The starting design is a helical minibinder of 84 residues, set against a fibronectin type III-like domain-containing protein from Streptomyces.

Target: MSATPDSVTVRVRNTGSRPGSDTVQIYLAPAPAPDAPERPARWLAGFARVTAAPGGSVEVTVPVEARAYQVWDEEAYGWKTVPGTYEVQAARSLADVRATTTVDITA

Starting design: DDDDEEEEELIKRYMKIFLLKVIKVLKLKETRDDDEESEKEIEKALNEIRLAINDFRAFLPSDIEIFNFMEEILASLITYVLNN

Predicted structure:
């Protein structure tokens, strides 16, 4: 698993005996920071359906838009990127996280 | 107090948009053909829900309970629609 601010690449291996499809969900979880605005603990940044042959694997790249790192700044009347470290979670569902990495977002 | 009332109206607007997009996904699943264009259309409609939730999160980041509700519905919908 690797990530940049604008994409996440995940390798999915089918360890089963049947061909199948599955869904990769990418969540962002900001690391705690004293100066960061209040936000949910994590949010869905993207998803993709993947299919792999039994015993095989596939690599999928999920794009991440800039809005995933932004909040509305009323004083500036515009979107503001919140800098910091974000944990990137590859999951099958909200409760089933399979892999993590981090990405650093700069202002 | 006016700020609270405006926020409530904005929340209602986002919730309506969210629900209409959920209905769109459910209608597409009901009429789904076994071809790539039909599956791509459903994935696109699911992504439209994600973008709407992401706009809500970015615009109203402190409304966490409503966000969690919408995110849980989308996660369930992705699993139900794409894995069946």
């Amino acid at each position: 698993m690797s990530a940049t601010p604008d994409s996440v690449t995940v390798r999915v291996r089918n360890t089963g005996s049947r061909p199948g499809s599955d869904t990769v969900q990418i969540y962002l979880a900001p690391a705690p920071a004293p100066d960061a605005p209040e936000r949910p603990a994590r949010w869905l940044a993207g998803f993709a359906r993947v299919t792999a042959a039994p015993g095989g694997s596939v690599e999928v790249t999920v794009p991440v838009e800039a809005r995933a790192y932004q909040v509305w700044d009323e004083e500036a009347y515009g979107w503001k990127t919140v800098p910091g470290t974000y944990e990137v979670q590859a999951a099958r569902s909200l409760a089933d996280v399979r892999a993590t990495t981090t990405v650093d977002i700069t202002a | 107090d006016d700020d609270d009332e405006e926020e409530e109206e904005l929340i209602k607007r986002y919730m309506k948009i969210f629900l209409l997009k959920v209905i769109k996904v459910l209608k597409l699943k009901e009429t789904r053909d076994d071809d790539e264009e039909s599956e791509k259309e459903i994935e696109k409609a699911l992504n439209e829900i994600r973008l709407a939730i992401n706009d809500f999160r970015a615009f109203l980041p402190s409304d966490i309970e409503i966000f969690n509700f919408m995110e849980e519905i989308l996660a369930s919908l992705i699993t139900y629609v794409l894995n069946n």

The binder lays its second and third helices across the target's strands. The second crosses the target's L44 to F47 and ends near W72 and W79, while the third runs from the target's P40 toward T23 and R49. Salt bridges link the binder to the target's R49, E65 and R67.

Every structure here, and every gain, loss or tie, is computed rather than measured. Each mutant is built on the best design so far, called the template, and compared with it.

## Mutant 1: positions 43 and 71

The replacements are E to D at position 43 and E to Y at position 71. E43 only grazes the target's F47 and R49, while E71 rests against the target's W43 and L44, hydrogen bonding to the L44 backbone.

Predicted affinity decreases sharply. The model cannot place this binder reliably, so there are no new contacts to interpret, and neither replacement can be singled out.

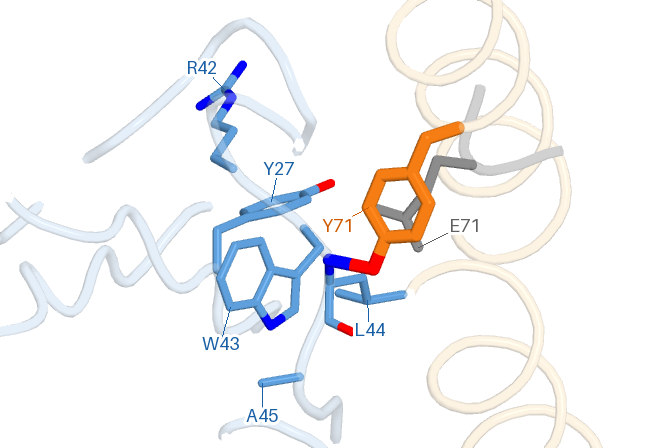
E to Y at position 71, with the old side chain in gray, the new one in orange, and target residues including W43 and L44 in blue. Only one of the repeated predictions is pictured each time, with dashes for its possible hydrogen bonds; the text follows the consensus of the predictions, so the two can differ.

## Mutant 2: positions 46 and 57

Here L goes to F at position 46 and R to V at position 57. L46 touches the target's F47. R57 lies along the target's P40 and W43 and hydrogen bonds to the backbone of R67, A68 and Q70.

The predicted effect is negative. F46 keeps its contact, but V57 reaches only the target's P40. Valine's side chain cannot donate hydrogen bonds, which probably contributes.

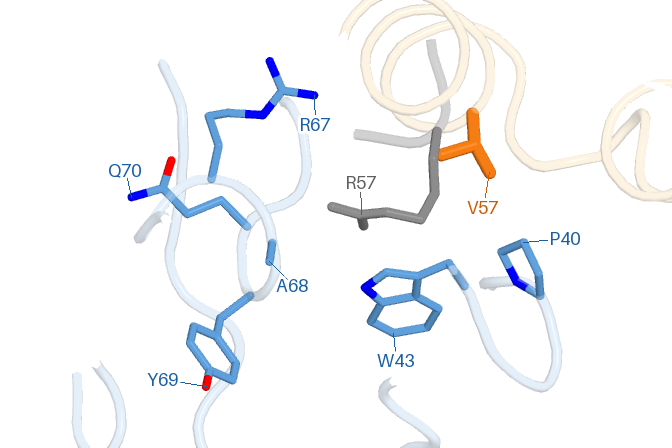
R to V at position 57, near the target's P40, W43, R67, A68 and Q70.

## Mutant 3: position 59

The replacement is F to I at position 59, where the ring meets the target's W72 and W79.

Predicted affinity is essentially unchanged, and the template stays. I59 touches only the target's W79, suggesting that a smaller hydrophobic group suffices.

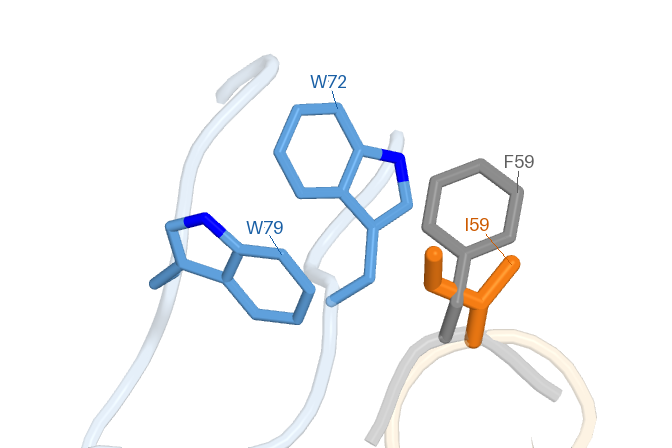
F to I at position 59, beside the target's W72 and W79.

## Mutant 4: position 71

This mutant changes E to K at position 71, the glutamate lying against the target's W43 and L44.

It is less likely to bind, by the model. K71 trades those contacts for the target's L94 and a hydrogen bond to the R42 backbone. Its positive charge now sits near that arginine's, and repulsion may add to the cost.

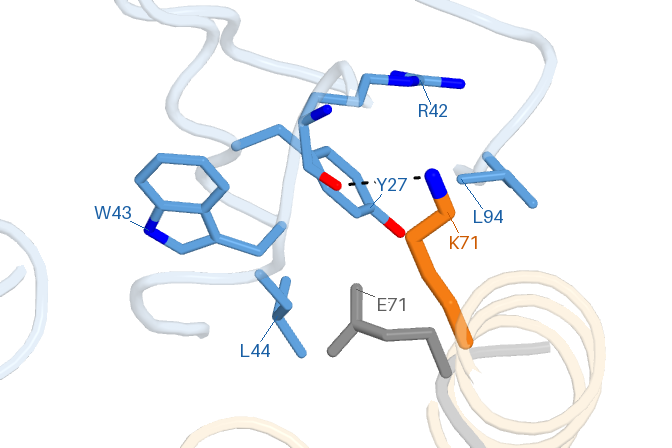
E to K at position 71, near the target's R42, W43, L44 and L94.

## Mutant 5: positions 71 and 79

The replacements are E to Q at position 71, over the target's W43 and L44, and T to N at position 79, which brushes the target's Q25.

The pair is predicted to improve binding and enters the template. Q71 contacts the target's Y27 and W43 and hydrogen bonds to the backbone of R42 and L44. N79 bonds to the target's Q25 and the R92 backbone. Neutral amides both donate and accept hydrogen bonds, which may suit these sites, though the credit cannot be divided.

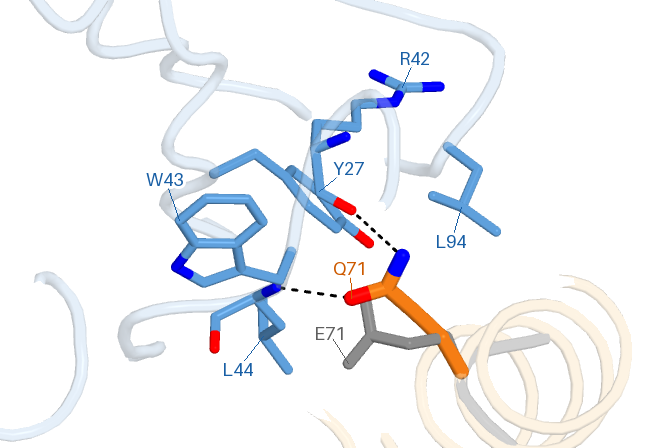
E to Q at position 71, among the target's Y27, R42, W43 and L44.

## Mutant 6: positions 58 and 62

Next come A to G at position 58 and S to K at position 62. A58 touches the target's W79 and forms a backbone-to-backbone hydrogen bond with W72. S62, in a loop, has no lasting target contact.

This mutant comes out ahead in the prediction and becomes the template. G58 keeps the backbone bond but leaves the target's W79, and K62 merely skims the target's E38. The contacts do not explain the gain.

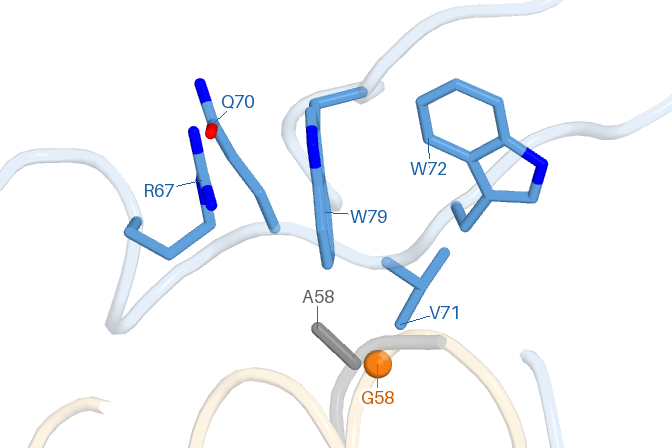
A to G at position 58, near the target's V71, W72 and W79.

## Mutant 7: positions 50 and 67

Here R goes to Q at position 50 and F to L at position 67. R50 covers the target's L44 to G46, bonds to the A45 backbone and forms a salt bridge with E65. F67 sits against the target's P40 and W43.

Predicted affinity decreases. Q50 touches the target's A45 and bonds to the G46 backbone, giving up L44 and the salt bridge, while L67 loses the target's W43. Both smaller side chains cover less nonpolar surface, a plausible cause.

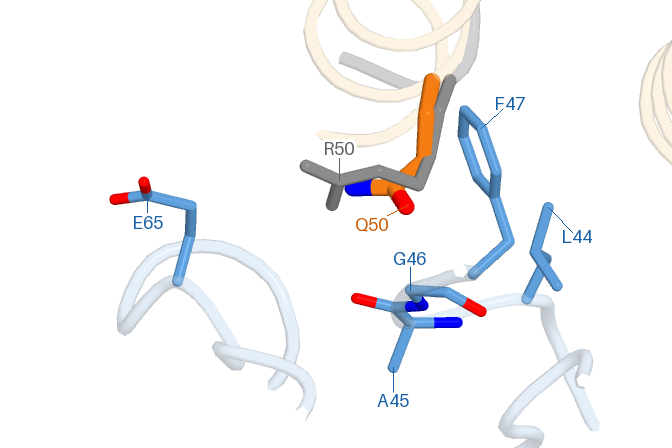
R to Q at position 50, by the target's L44 to F47 and E65.

## Mutant 8: position 59

F to I at position 59, against the target's W72 and W79, is tried on the updated template.

The predicted effect is neutral, so F59 stays. This time I59 reaches both tryptophans, again suggesting that an aromatic ring is optional.

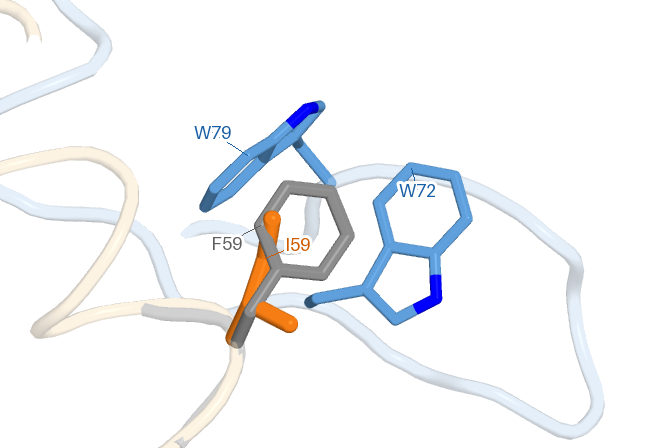
F to I at position 59, next to the target's W72 and W79.

## Mutant 9: positions 50 and 51

The replacements are R to Y at position 50 and L to Y at position 51. R50 spans the target's L44 to G46 and pairs with E65, which L51 only grazes.

The mutant comes out behind in the prediction. Y51 hydrogen bonds to the target's E65, but Y50 loses the salt bridge and the target's G46, keeping L44 and A45. A rigid ring may follow this strand poorly.

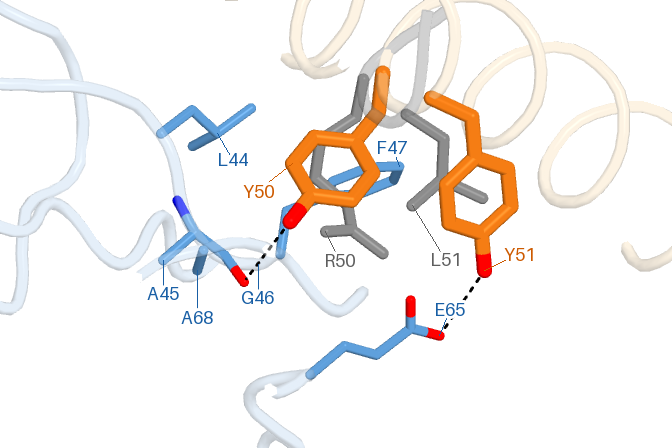
R to Y at position 50 and L to Y at position 51, near the target's L44, A45 and E65.

## Mutant 10: position 59

This mutant changes F to P at position 59, the contact with the target's W72 and W79.

The predicted effect is strongly negative. P59 hardly reaches the target's W72, and the binder's G58 loses its backbone bond to that residue. Proline probably distorts the helix end, which isoleucine can leave intact.

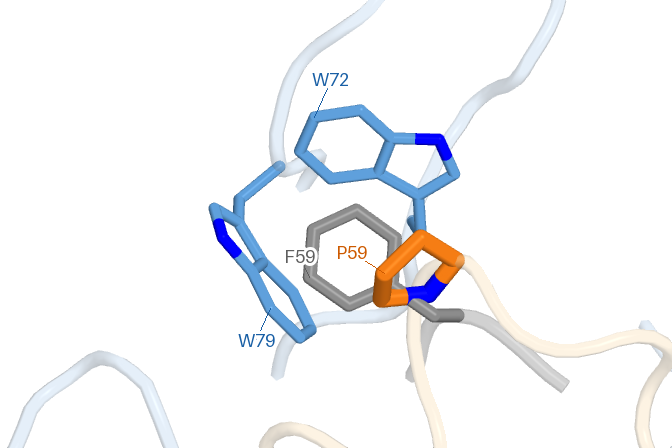
P in place of F at position 59, beside the target's W72 and W79.

## Mutant 11: positions 50 and 78

Here R goes to I at position 50, over the target's L44 to G46, and I to R at position 78, against the target's T23 and F47.

The pair is predicted to impair binding severely. I50 covers the target's L44 to F47 but forms neither of arginine's polar links. R78 leaves the target's F47 to bond with Q25 and Y27, and neighboring contacts of the third helix disappear. A charge at this hydrophobic position may be disruptive, though its effect is not isolated.

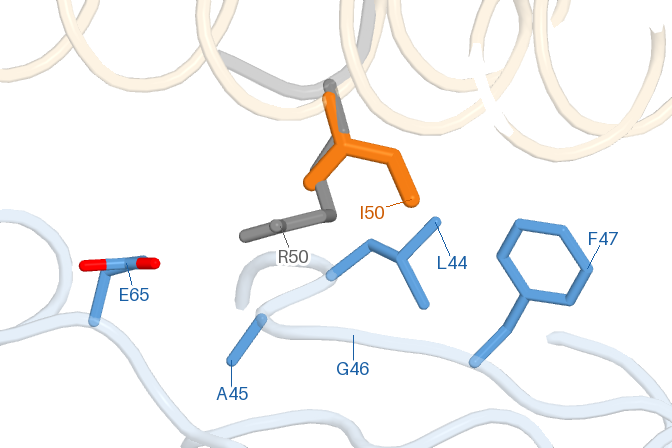
R to I at position 50, along the target's L44 to F47.

## Mutant 12: position 50

The replacement is R to M at position 50, removing the arginine that bonds to the target's A45 backbone and E65.

This mutant is more likely to bind, by the model, and becomes the template. M50 lies along the target's L44 to F47, and the binder's L60 picks up the target's P37 and V71. A flexible, nonpolar chain seems to outweigh the lost polar links. Isoleucine reached the same residues, but is branched and came with another replacement.

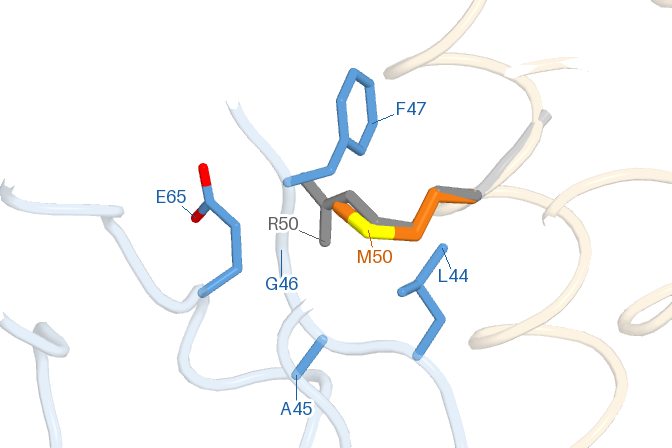
R to M at position 50, along the target's L44 to F47.

## Mutant 13: positions 47 and 51

Next are N to K at position 47, which touches the target's F47, and L to D at position 51, at the fringe of the target's E65.

Predicted affinity decreases. K47 leaves the target's F47 for a salt bridge with E65, but D51 puts a negative charge beside that same glutamate. Repulsion and lost packing may both matter.

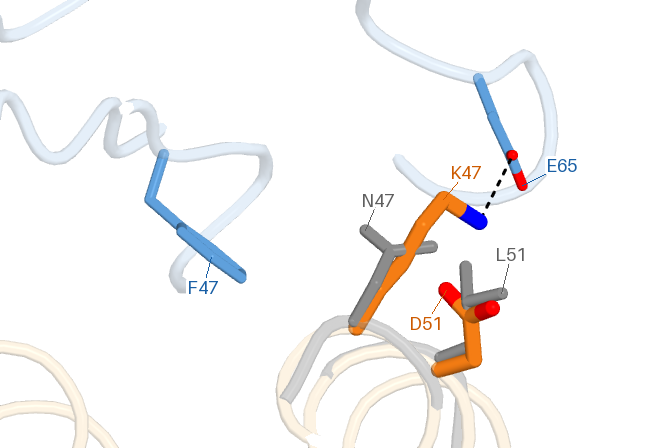
N to K at position 47 and L to D at position 51, near the target's F47 and E65.

## Mutant 14: position 50

This mutant changes M to Y at position 50, where methionine covers the target's L44 to F47.

It comes out far behind in the prediction. Y50 bonds to the target's A45 backbone but loses G46 and F47, and the binder's N54 loses its bond to the target's L44 backbone. With tyrosine now tested alone, a poor fit for the bulky ring looks likelier.

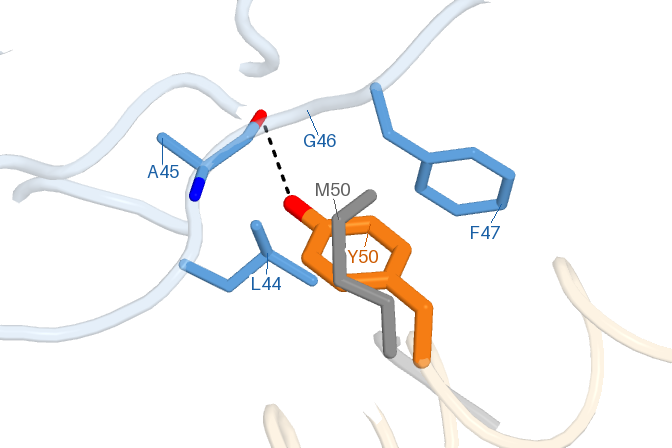
M to Y at position 50, by the target's L44 to F47.

## Mutant 15: positions 3 and 51

The replacements are D to K at position 3, away from the interface, and L to D at position 51, just within reach of the target's E65.

The mutant is less likely to bind, by the model. Neither new residue holds a target contact, and the binder's L60 loses the target's P37 and V71. Both mutants carrying D51 fall behind, perhaps because aspartate is a poor helix former.

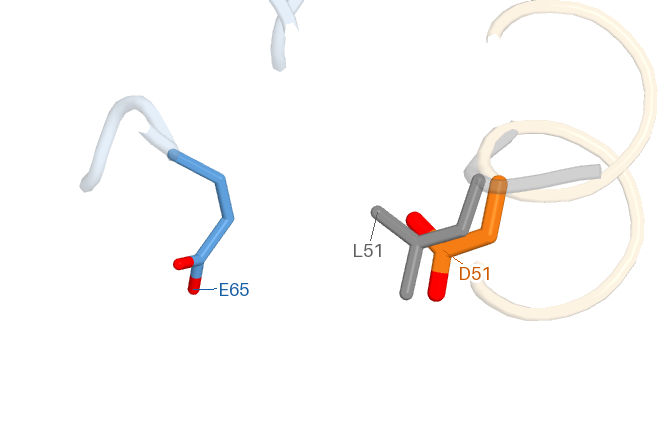
L to D at position 51, with the target's E65.

## Mutant 16: position 6

Here E goes to R at position 6, a first-helix site with no stable target contact.

Predicted affinity holds level, and the template stays. R6 makes no contact either, so the charge reversal is probably too remote to matter.

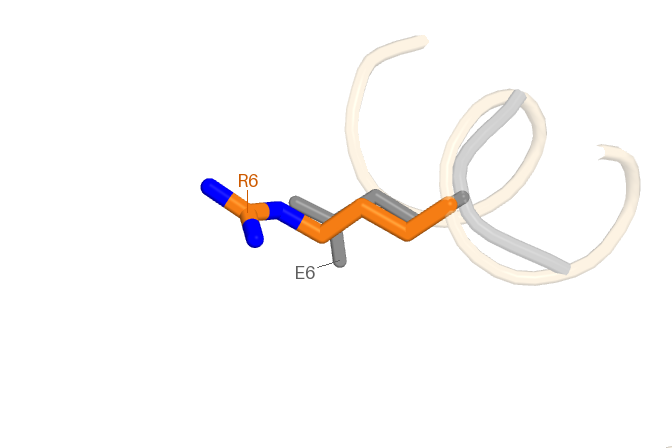
E to R at position 6, with no target residue near enough to draw.

## Mutant 17: positions 71 and 82

The replacements are Q to V at position 71 and L to E at position 82. Q71 contacts the target's Y27 and W43 and bonds to its backbone, while L82 rests against the target's F47 and R49.

Predicted affinity decreases steeply. V71 loses the hydrogen bonds and only skims the target's Y27 and L94. E82 leaves the target's F47 and R49, bonding to T23 beside the like-charged D22. Either change could account for the drop.

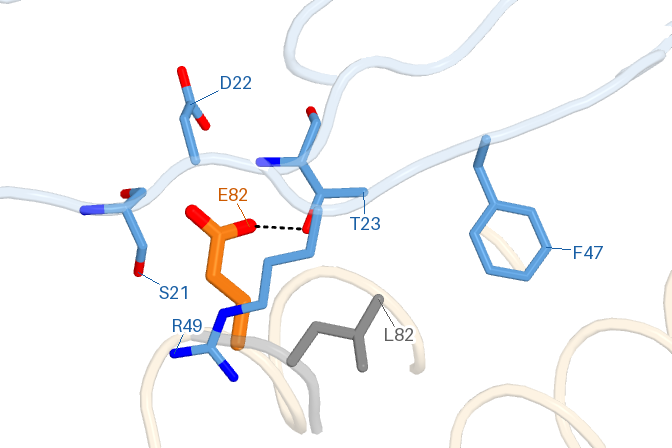
L to E at position 82, near the target's D22, T23, F47 and R49.

## What the target wants

The best design is mutant 12, which carries M50, G58, K62, Q71 and N79. Its modelled interface is confident, and it is far more likely to bind than the starting design, by the model.

Final design: DDDDEEEEELIKRYMKIFLLKVIKVLKLKETRDDDEESEKEIEKALNEIMLAINDFRGFLPKDIEIFNFMQEILASLINYVLNN

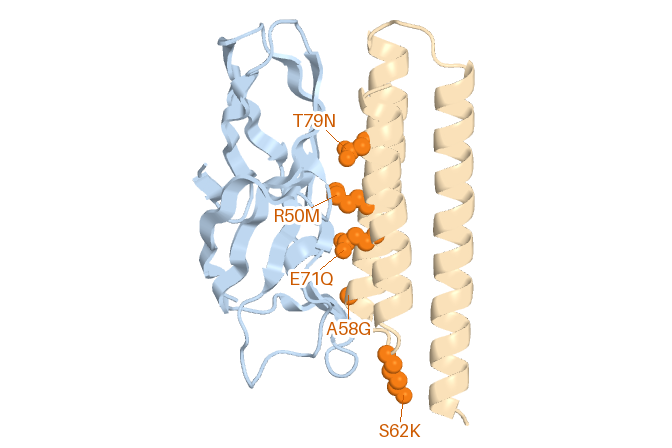
The final complex, with the target in pale blue, the binder in pale orange and the side chains that differ from the start as orange spheres.

The predictions favor a hydrophobic core: flexible methionine at binder position 50 along the target's L44 to F47, with L46, I78 and L82 around the target's F47. They also favor keeping F67 against the target's P40 and W43, and either F or I at position 59 by the target's W72 and W79.

Around that core, the preferred design hydrogen bonds to the target's backbone through R57, the main chain of G58, and neutral amides at positions 54, 71 and 79. G58 and K62 are supported only as a pair, as are Q71 and N79.

The clearest things to avoid, by the model, are tyrosine at position 50, proline at 59 and lysine at 71. Paired replacements also caution against aspartate at 51, valine at 57 or 71, and charged side chains at 78 or 82.